Ranking antibody variants against a DUF771 domain-containing protein

The target is a DUF771 domain-containing protein, with the sequence: MARGDFFLDKKEICNKLCISPEFFDLHFKKDPRLRVIEVKRKRKSWWETEKAKSVLTEIMYELSE

The starting binder is an antibody Fv, made of a heavy and a light variable domain: VH: QVQLVQSGAEVKKPGASVKVSCKASGYTFTNFHINWVRQATGQGLEWMGWILYRSGHTGYAQKFQGRVTMTRNTSISTAYMELSSLRSEDTAVYYCARVKYFKNYIKEIYWGQGTTVTVSS VL: QSVLTQPPSVSAAPGQKVTISCSGSSSNIGAEAVSWYQQLPGTAPKLLIYDNSKRPSGIPDRFSGSKSGTSATLGITGLQTGDEADYYCGTYDESLNYDTVFGGGTKLTVL

Predicted complex (target, then binder):
Amino acid sequence: MARGDFFLDKKEICNKLCISPEFFDLHFKKDPRLRVIEVKRKRKSWWETEKAKSVLTEIMYELSE
Amino acid sequence: QVQLVQSGAEVKKPGASVKVSCKASGYTFTNFHINWVRQATGQGLEWMGWILYRSGHTGYAQKFQGRVTMTRNTSISTAYMELSSLRSEDTAVYYCARVKYFKNYIKEIYWGQGTTVTVSS
Amino acid sequence: QSVLTQPPSVSAAPGQKVTISCSGSSSNIGAEAVSWYQQLPGTAPKLLIYDNSKRPSGIPDRFSGSKSGTSATLGITGLQTGDEADYYCGTYDESLNYDTVFGGGTKLTVL
């Protein structure tokens, strides 16, 4: 079972998108599409991998426009 | 120019279902989100949910969980909202709205013309 | 019943100024950007203010928005009879899994 197969954390998202944590915080962190699929426990967040891929891709395309 | 054209008025009996369509035109590309909002006569706006048009992922308002289904057909640029187990309180104008976000807030929104759904015995 | 509370109606004479309040909580207005919508009789709503205070292209600067704490305010100066409409605030609510929530609406009458 590989890391990120079921859920992604912020570090894994940044690695997959090749972005800095600061870039994530500025452009992704509070996006409603990503927040609605966010799973929070205490001070840590995860996003289900398949839903997150779709959402993250959409946000990335909007930024490139 | 972006246009959202919705299907025509519907009259339904309690317990039935209704499916409203929303066809986008004048739009050549981009990601967009279709939100559905309803408004009963003389009442305020009520958000029902959204669908990510490209992927088909949805987020439904708590009030409508279990009764609403939002779908789309990307080959014909059309989104759908289906509401089941209709009651007289569901009589309203139903709007689709195309929303564009920027830095976590709505920057642009375009509304369809509205679809009147009447639920009567 | 609305998560966000607005006065049901406000009125003022032409040329005057009005404000419309929108009261919420730390889980919505206190944490999220506020939008305002104008709905003229018989029409779909129109975005009037976004990101608390910004105007879309085509919205005159006599419409303004602000937010403080858990409340937001729409201001309209130089009131015109064409401003008679229903006005709604809207935002997201974190406690409702980021559902969009609207105020109950405020009917503006120009006397």

The site is mostly helical and rich in charge. Target P32, R33, R35 and V36 form one patch, and a stretch from K51 to E65 forms another, where V55 and Y61 lie among glutamates. All three heavy-chain CDR loops meet this surface, while the light chain touches only the first patch. The structures and binding outcomes described here are inferred by computation, and none has been measured.

Binder residues carry the prefix H: or L: for their chain, and target residues have no prefix. Numbering runs sequentially along each chain. Each variant is made from the best design so far, called the parent, and compared with it.

The first variant combines H:L52S in CDR-H2 with L:E94A in CDR-L3, and it ranks worse. In the parent, H:L52 rests against R33, V55 and E58, whereas L:E94 makes no steady contact. The variant cannot be placed reliably on the target, so its contacts are unknown. Leucine can cover a valine and the carbon stems of charged side chains, which a small, polar serine probably cannot, though the two mutations are not tested apart. Neither is kept.

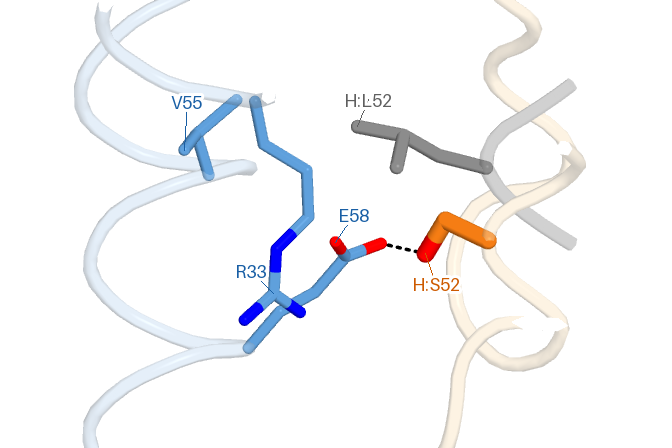
H:L52S beside R33, V55 and E58, with the old side chain gray, the new one orange and target residues blue, as in all the close-ups. Each close-up shows one of several predicted models, with close polar atoms joined by dashes; a bond that most other predictions lack is treated as absent in the text.

With L:E32D in CDR-L1, predicted affinity stays about the same. The parent's glutamate forms a salt bridge with R35, and aspartate offers the same charge on a side chain one carbon shorter. The modelled pose is too uncertain to show whether the bridge survives, and the parent is retained.

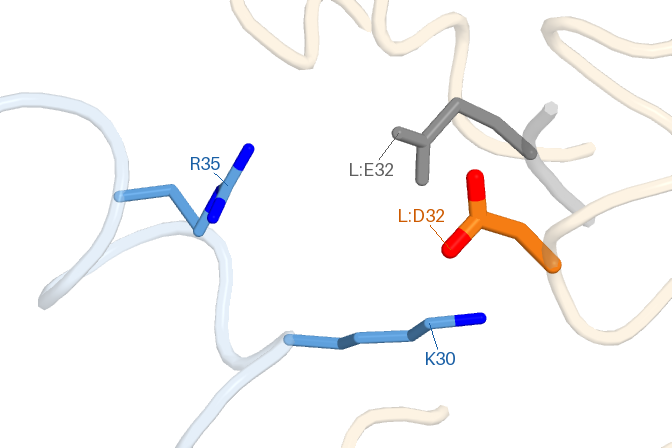
L:E32D with target K30 and R35.

H:Y101V, in CDR-H3, is expected to be a weaker binder. The tyrosine lies against P32 and R33, and a broad aromatic ring is a natural partner for both proline and arginine. No dependable pose emerges for the variant, but valine is plausibly too short to cover the same surface. The tyrosine stays.

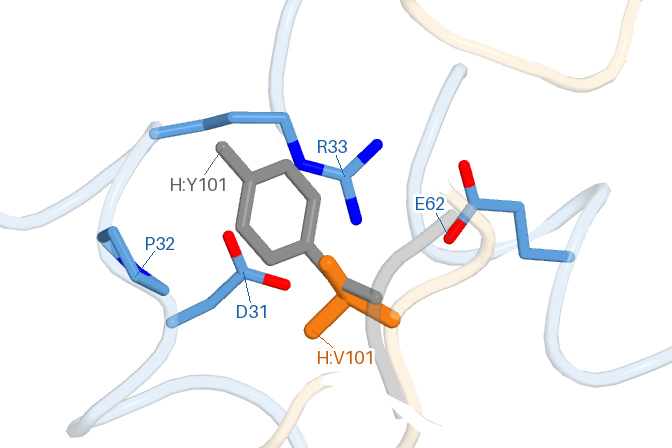
H:Y101V with target D31, P32, R33 and E62.

Pairing H:H57L in CDR-H2 with H:N104D in CDR-H3 makes the design less likely to bind, by the model. In the parent, H:H57 touches K51, while H:N104 sits against K30 and D31 and hydrogen bonds to their backbone. Aspartate lacks asparagine's hydrogen bond donor and would bring a negative charge close to D31. That could explain the decline, but the variant's pose is unresolved and the leucine may contribute. Both mutations are dropped.

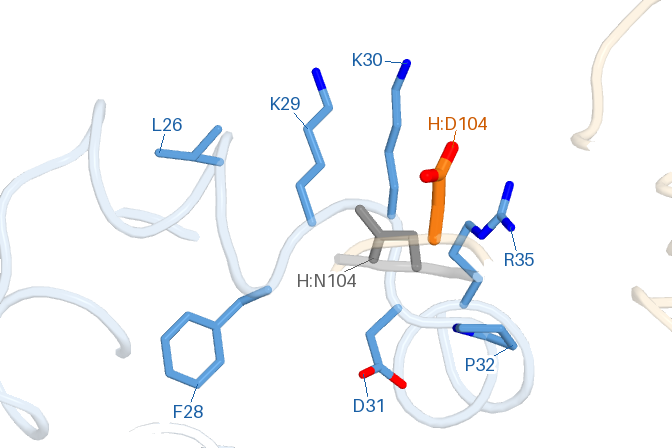
H:N104D with nearby target residues, including K30, D31 and P32.

When H:N104D comes with L:Y92M in CDR-L3, predicted affinity falls. This variant replaces both the backbone-binding asparagine and a tyrosine that leans on P32, and it has no trustworthy pose either. Two weaker variants sharing H:N104D cast suspicion on the aspartate, although neither isolates it. The starting design remains the parent.

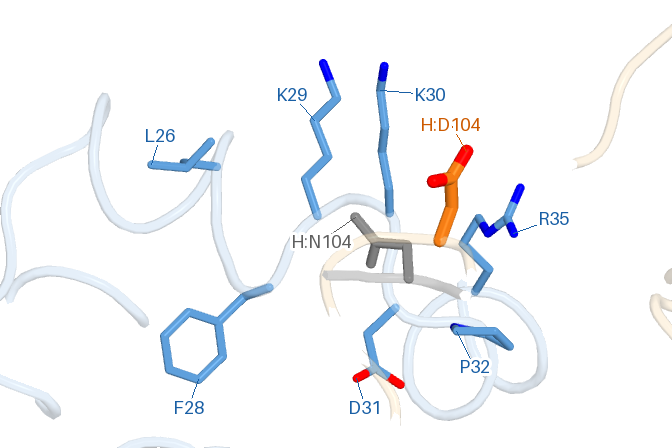
H:N104D alongside target L26, F28 through P32, and R35.

The next variant carries H:N31L in CDR-H1 and ranks better. The asparagine contacts E58 and Y61 and hydrogen bonds to the E58 backbone, whereas the leucine only grazes E58, so its own contacts do not explain the gain. Elsewhere, H:F32 gains contact with Y61 and E65, and H:S55 forms a hydrogen bond to S54. The benefit may therefore come from the way the neighbouring loops settle. This variant becomes the parent.

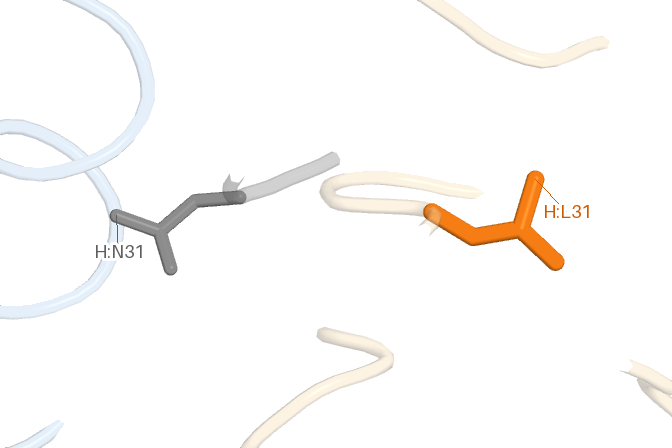
H:N31L, with the old binder laid onto the new pose and no target residue close enough to draw.

H:H33T, also in CDR-H1, ranks far better. Histidine simply lies against R33, while threonine makes a hydrogen bond to it. A small hydroxyl-bearing side chain probably fits beside the arginine more easily than a bulky ring does, and it offers an oxygen to accept the bond. The gain comes even though H:L52 loses contact with E58, and H:N104 loses both a hydrogen bond to the L26 backbone and contact with H27. One well-suited interaction may matter more than several others. H:H33T is carried forward.

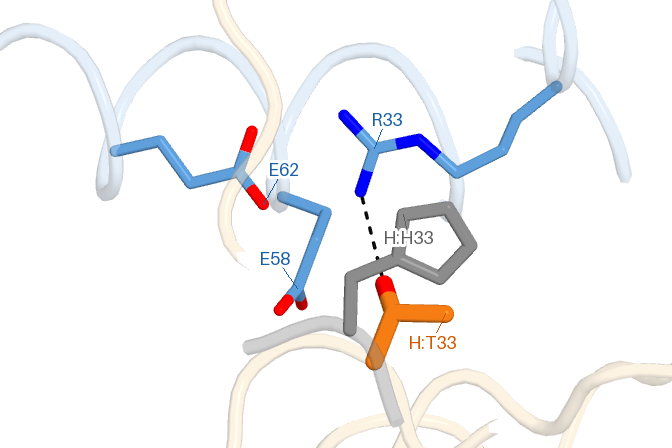
H:H33T with target R33, E58 and E62.

Combining H:L31N, which restores the starting residue, with H:H57M gives what is expected to be a stronger binder. Position H:31 only brushes E58, before and after. At H:57, histidine touches K51 and S54, and methionine keeps both while reaching V55, a suitable partner for its flexible, nonpolar side chain.

The rest of CDR-H2 also engages more closely: H:L52 regains E58, the H:Y53 backbone hydrogen bonds to E58, and H:S55 settles against S54. Meanwhile H:F32 lets go of E58 and Y61. The contacts point toward methionine as the source of the gain, but the reversion may share the credit. Both mutations enter the parent.

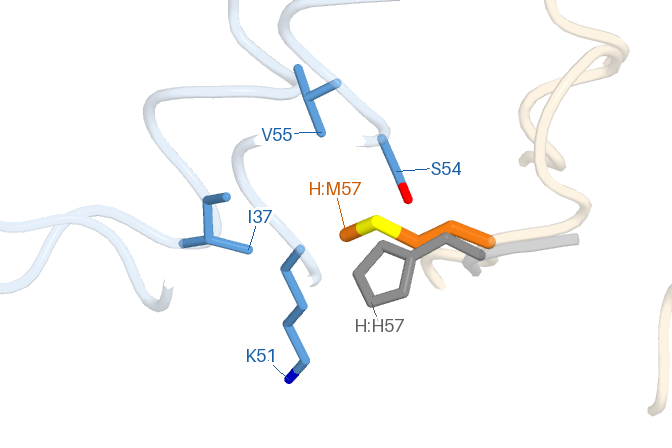
H:H57M with target I37, K51, S54 and V55.

With H:Y53T in CDR-H2, predicted affinity rises. Both residues hydrogen bond to E58 through their backbone, so the direct contact does not account for the difference. Elsewhere, H:S55 gains a hydrogen bond to S54, and H:K100 gains contact with E62 and a hydrogen bond to the E65 backbone, while H:F102 loses contact with target L63. The smaller side chain may let the heavy-chain loops seat more comfortably. The threonine is kept.

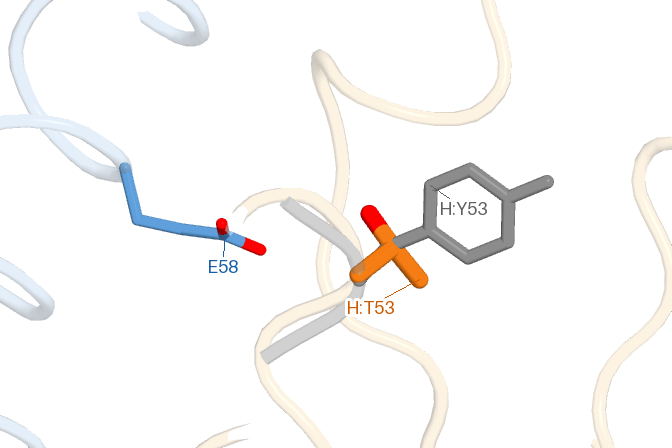
H:Y53T with target E58.

H:F32L, in CDR-H1, ranks about level with the parent. Leucine lies against E62 and E65 just as phenylalanine does, and H:Y101 picks up a contact with E62. An aromatic ring seems unnecessary here if another nonpolar side chain covers the same surface. With no clear gain, the parent keeps phenylalanine.

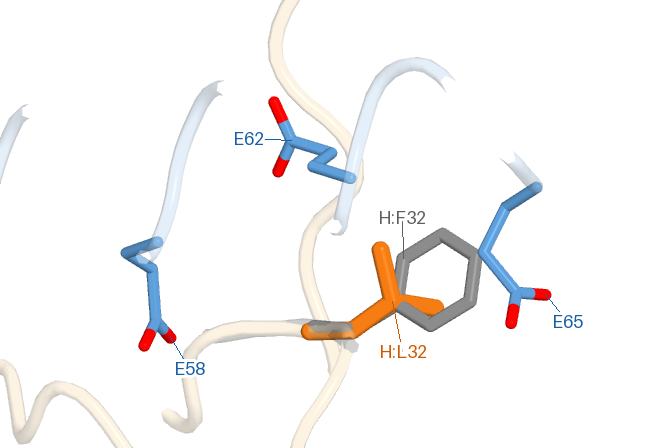
H:F32L with target E58, E62 and E65.

The adjacent CDR-H2 mutations H:I51Y and H:L52K make the design far less likely to bind, by the model. In the parent, H:I51 hardly reaches E58, but H:L52 nestles among R33, S54, V55 and E58. The variant yields no reliable pose. Lysine would put a positive charge beside R33 and the nonpolar V55, and a bulky tyrosine might distort the base of the loop. Either could be responsible, and both are discarded.

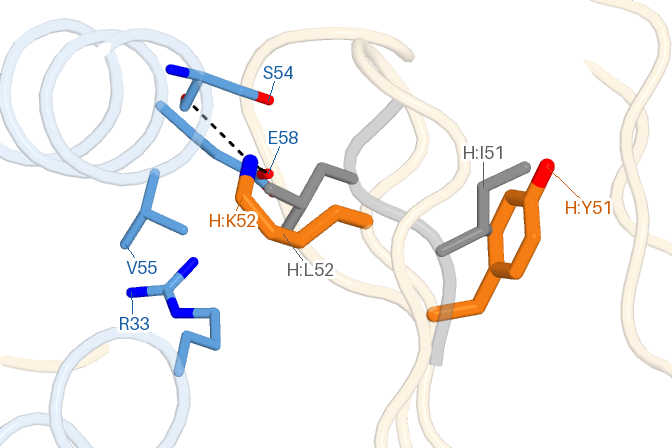
H:L52K and H:I51Y with target R33, S54, V55 and E58.

A variant joining H:L52Y with L:Y92T ranks far worse. Tyrosine at H:52 still meets R33, V55 and E58 but loses S54, and threonine at L:92 gives up P32 without finding another steady partner. H:W50 gains contact with P32, and H:F102 takes over from H:K103 against target L26. The larger ring may fit poorly in the leucine's place, uncovering P32 may be costly, or both. The parent is unchanged.

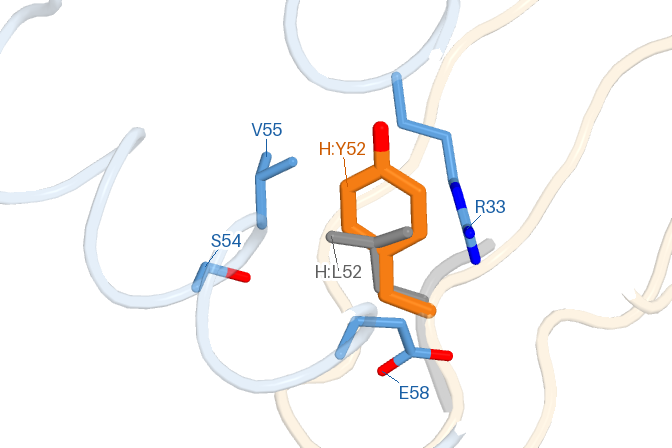
H:L52Y with target R33, S54, V55 and E58.

L:E32Q leaves predicted affinity essentially where it is. The salt bridge with R35 disappears, and the neutral glutamine makes no lasting contact. Together with the similar result for aspartate, this suggests that the bridge contributes little, as often happens when water competes for charged groups. The glutamate is retained.

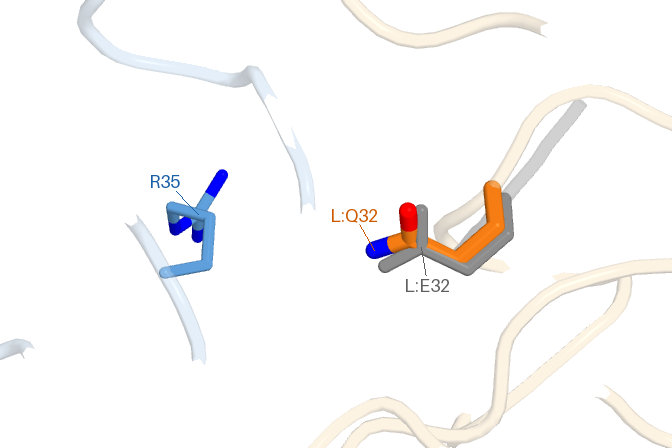
L:E32Q with target R35.

H:V99T, in CDR-H3, is expected to bind about as well as the parent. The two side chains have nearly the same shape, and each only skims E62. H:W50 gains contact with V36, while H:F102 loses target H27 and H:K103 loses target L26. The added hydroxyl seems to find nothing useful to do, and the mutation is not adopted.

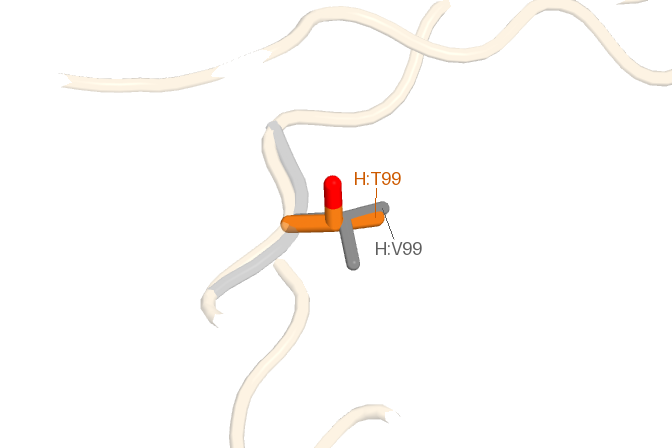
H:V99T, with no target residue near enough to be drawn.

With H:R54E in CDR-H2, predicted affinity falls. Either residue rests on Y61 and hydrogen bonds to E58 through its backbone, but the charge is reversed next to an acidic stretch of the target, so repulsion is a likely cause. H:L52 also loses R33 and H:K100 loses its bond to the E65 backbone, although H:W50 gains V36. The arginine stays.

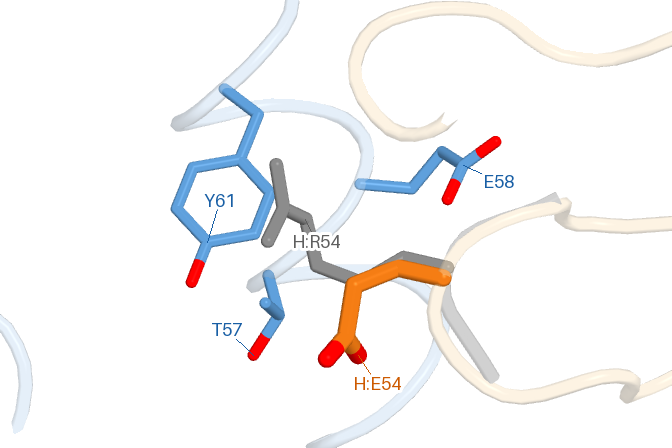
H:R54E with target T57, E58 and Y61.

The best design overall is the parent established by H:Y53T. It differs from the start by H:H33T, H:Y53T and H:H57M, with H:31 back at asparagine. It ranks far better than the start, and its interface is predicted with confidence.

Its sequence is: VH: QVQLVQSGAEVKKPGASVKVSCKASGYTFTNFTINWVRQATGQGLEWMGWILTRSGMTGYAQKFQGRVTMTRNTSISTAYMELSSLRSEDTAVYYCARVKYFKNYIKEIYWGQGTTVTVSS VL: QSVLTQPPSVSAAPGQKVTISCSGSSSNIGAEAVSWYQQLPGTAPKLLIYDNSKRPSGIPDRFSGSKSGTSATLGITGLQTGDEADYYCGTYDESLNYDTVFGGGTKLTVL

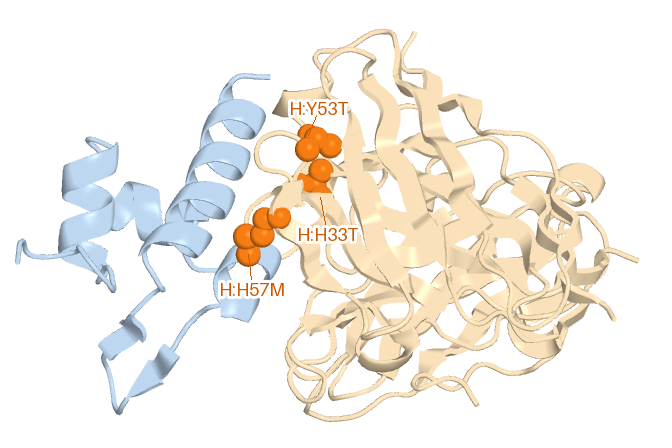
The whole final complex, with the target pale blue, the binder pale orange and the side chains that differ from the start as orange spheres.

Against this target, the predictions favor a binder whose heavy chain spans R33 and E58. The clearest preference is for a small hydrogen-bonding side chain at H:33, where threonine bonds to both in the final model. CDR-H2 adds backbone hydrogen bonds to E58 and does best with compact threonine at H:53 and arginine rather than glutamate at H:54. Nonpolar leucine at H:52 and methionine at H:57 cover V55, although the evidence for each comes from paired mutations.

Around P32, the predictions favor tyrosine at H:101 and, less certainly, tyrosine at L:92 and neutral asparagine at H:104. Positions H:32, H:99 and L:32 tolerate the conservative changes tried, with no predicted gain. The changes to avoid are negative charge at H:54 and probably H:104, smaller residues in place of the rings on P32, and, as far as the paired variants show, a tiny, charged or bulky replacement for H:L52.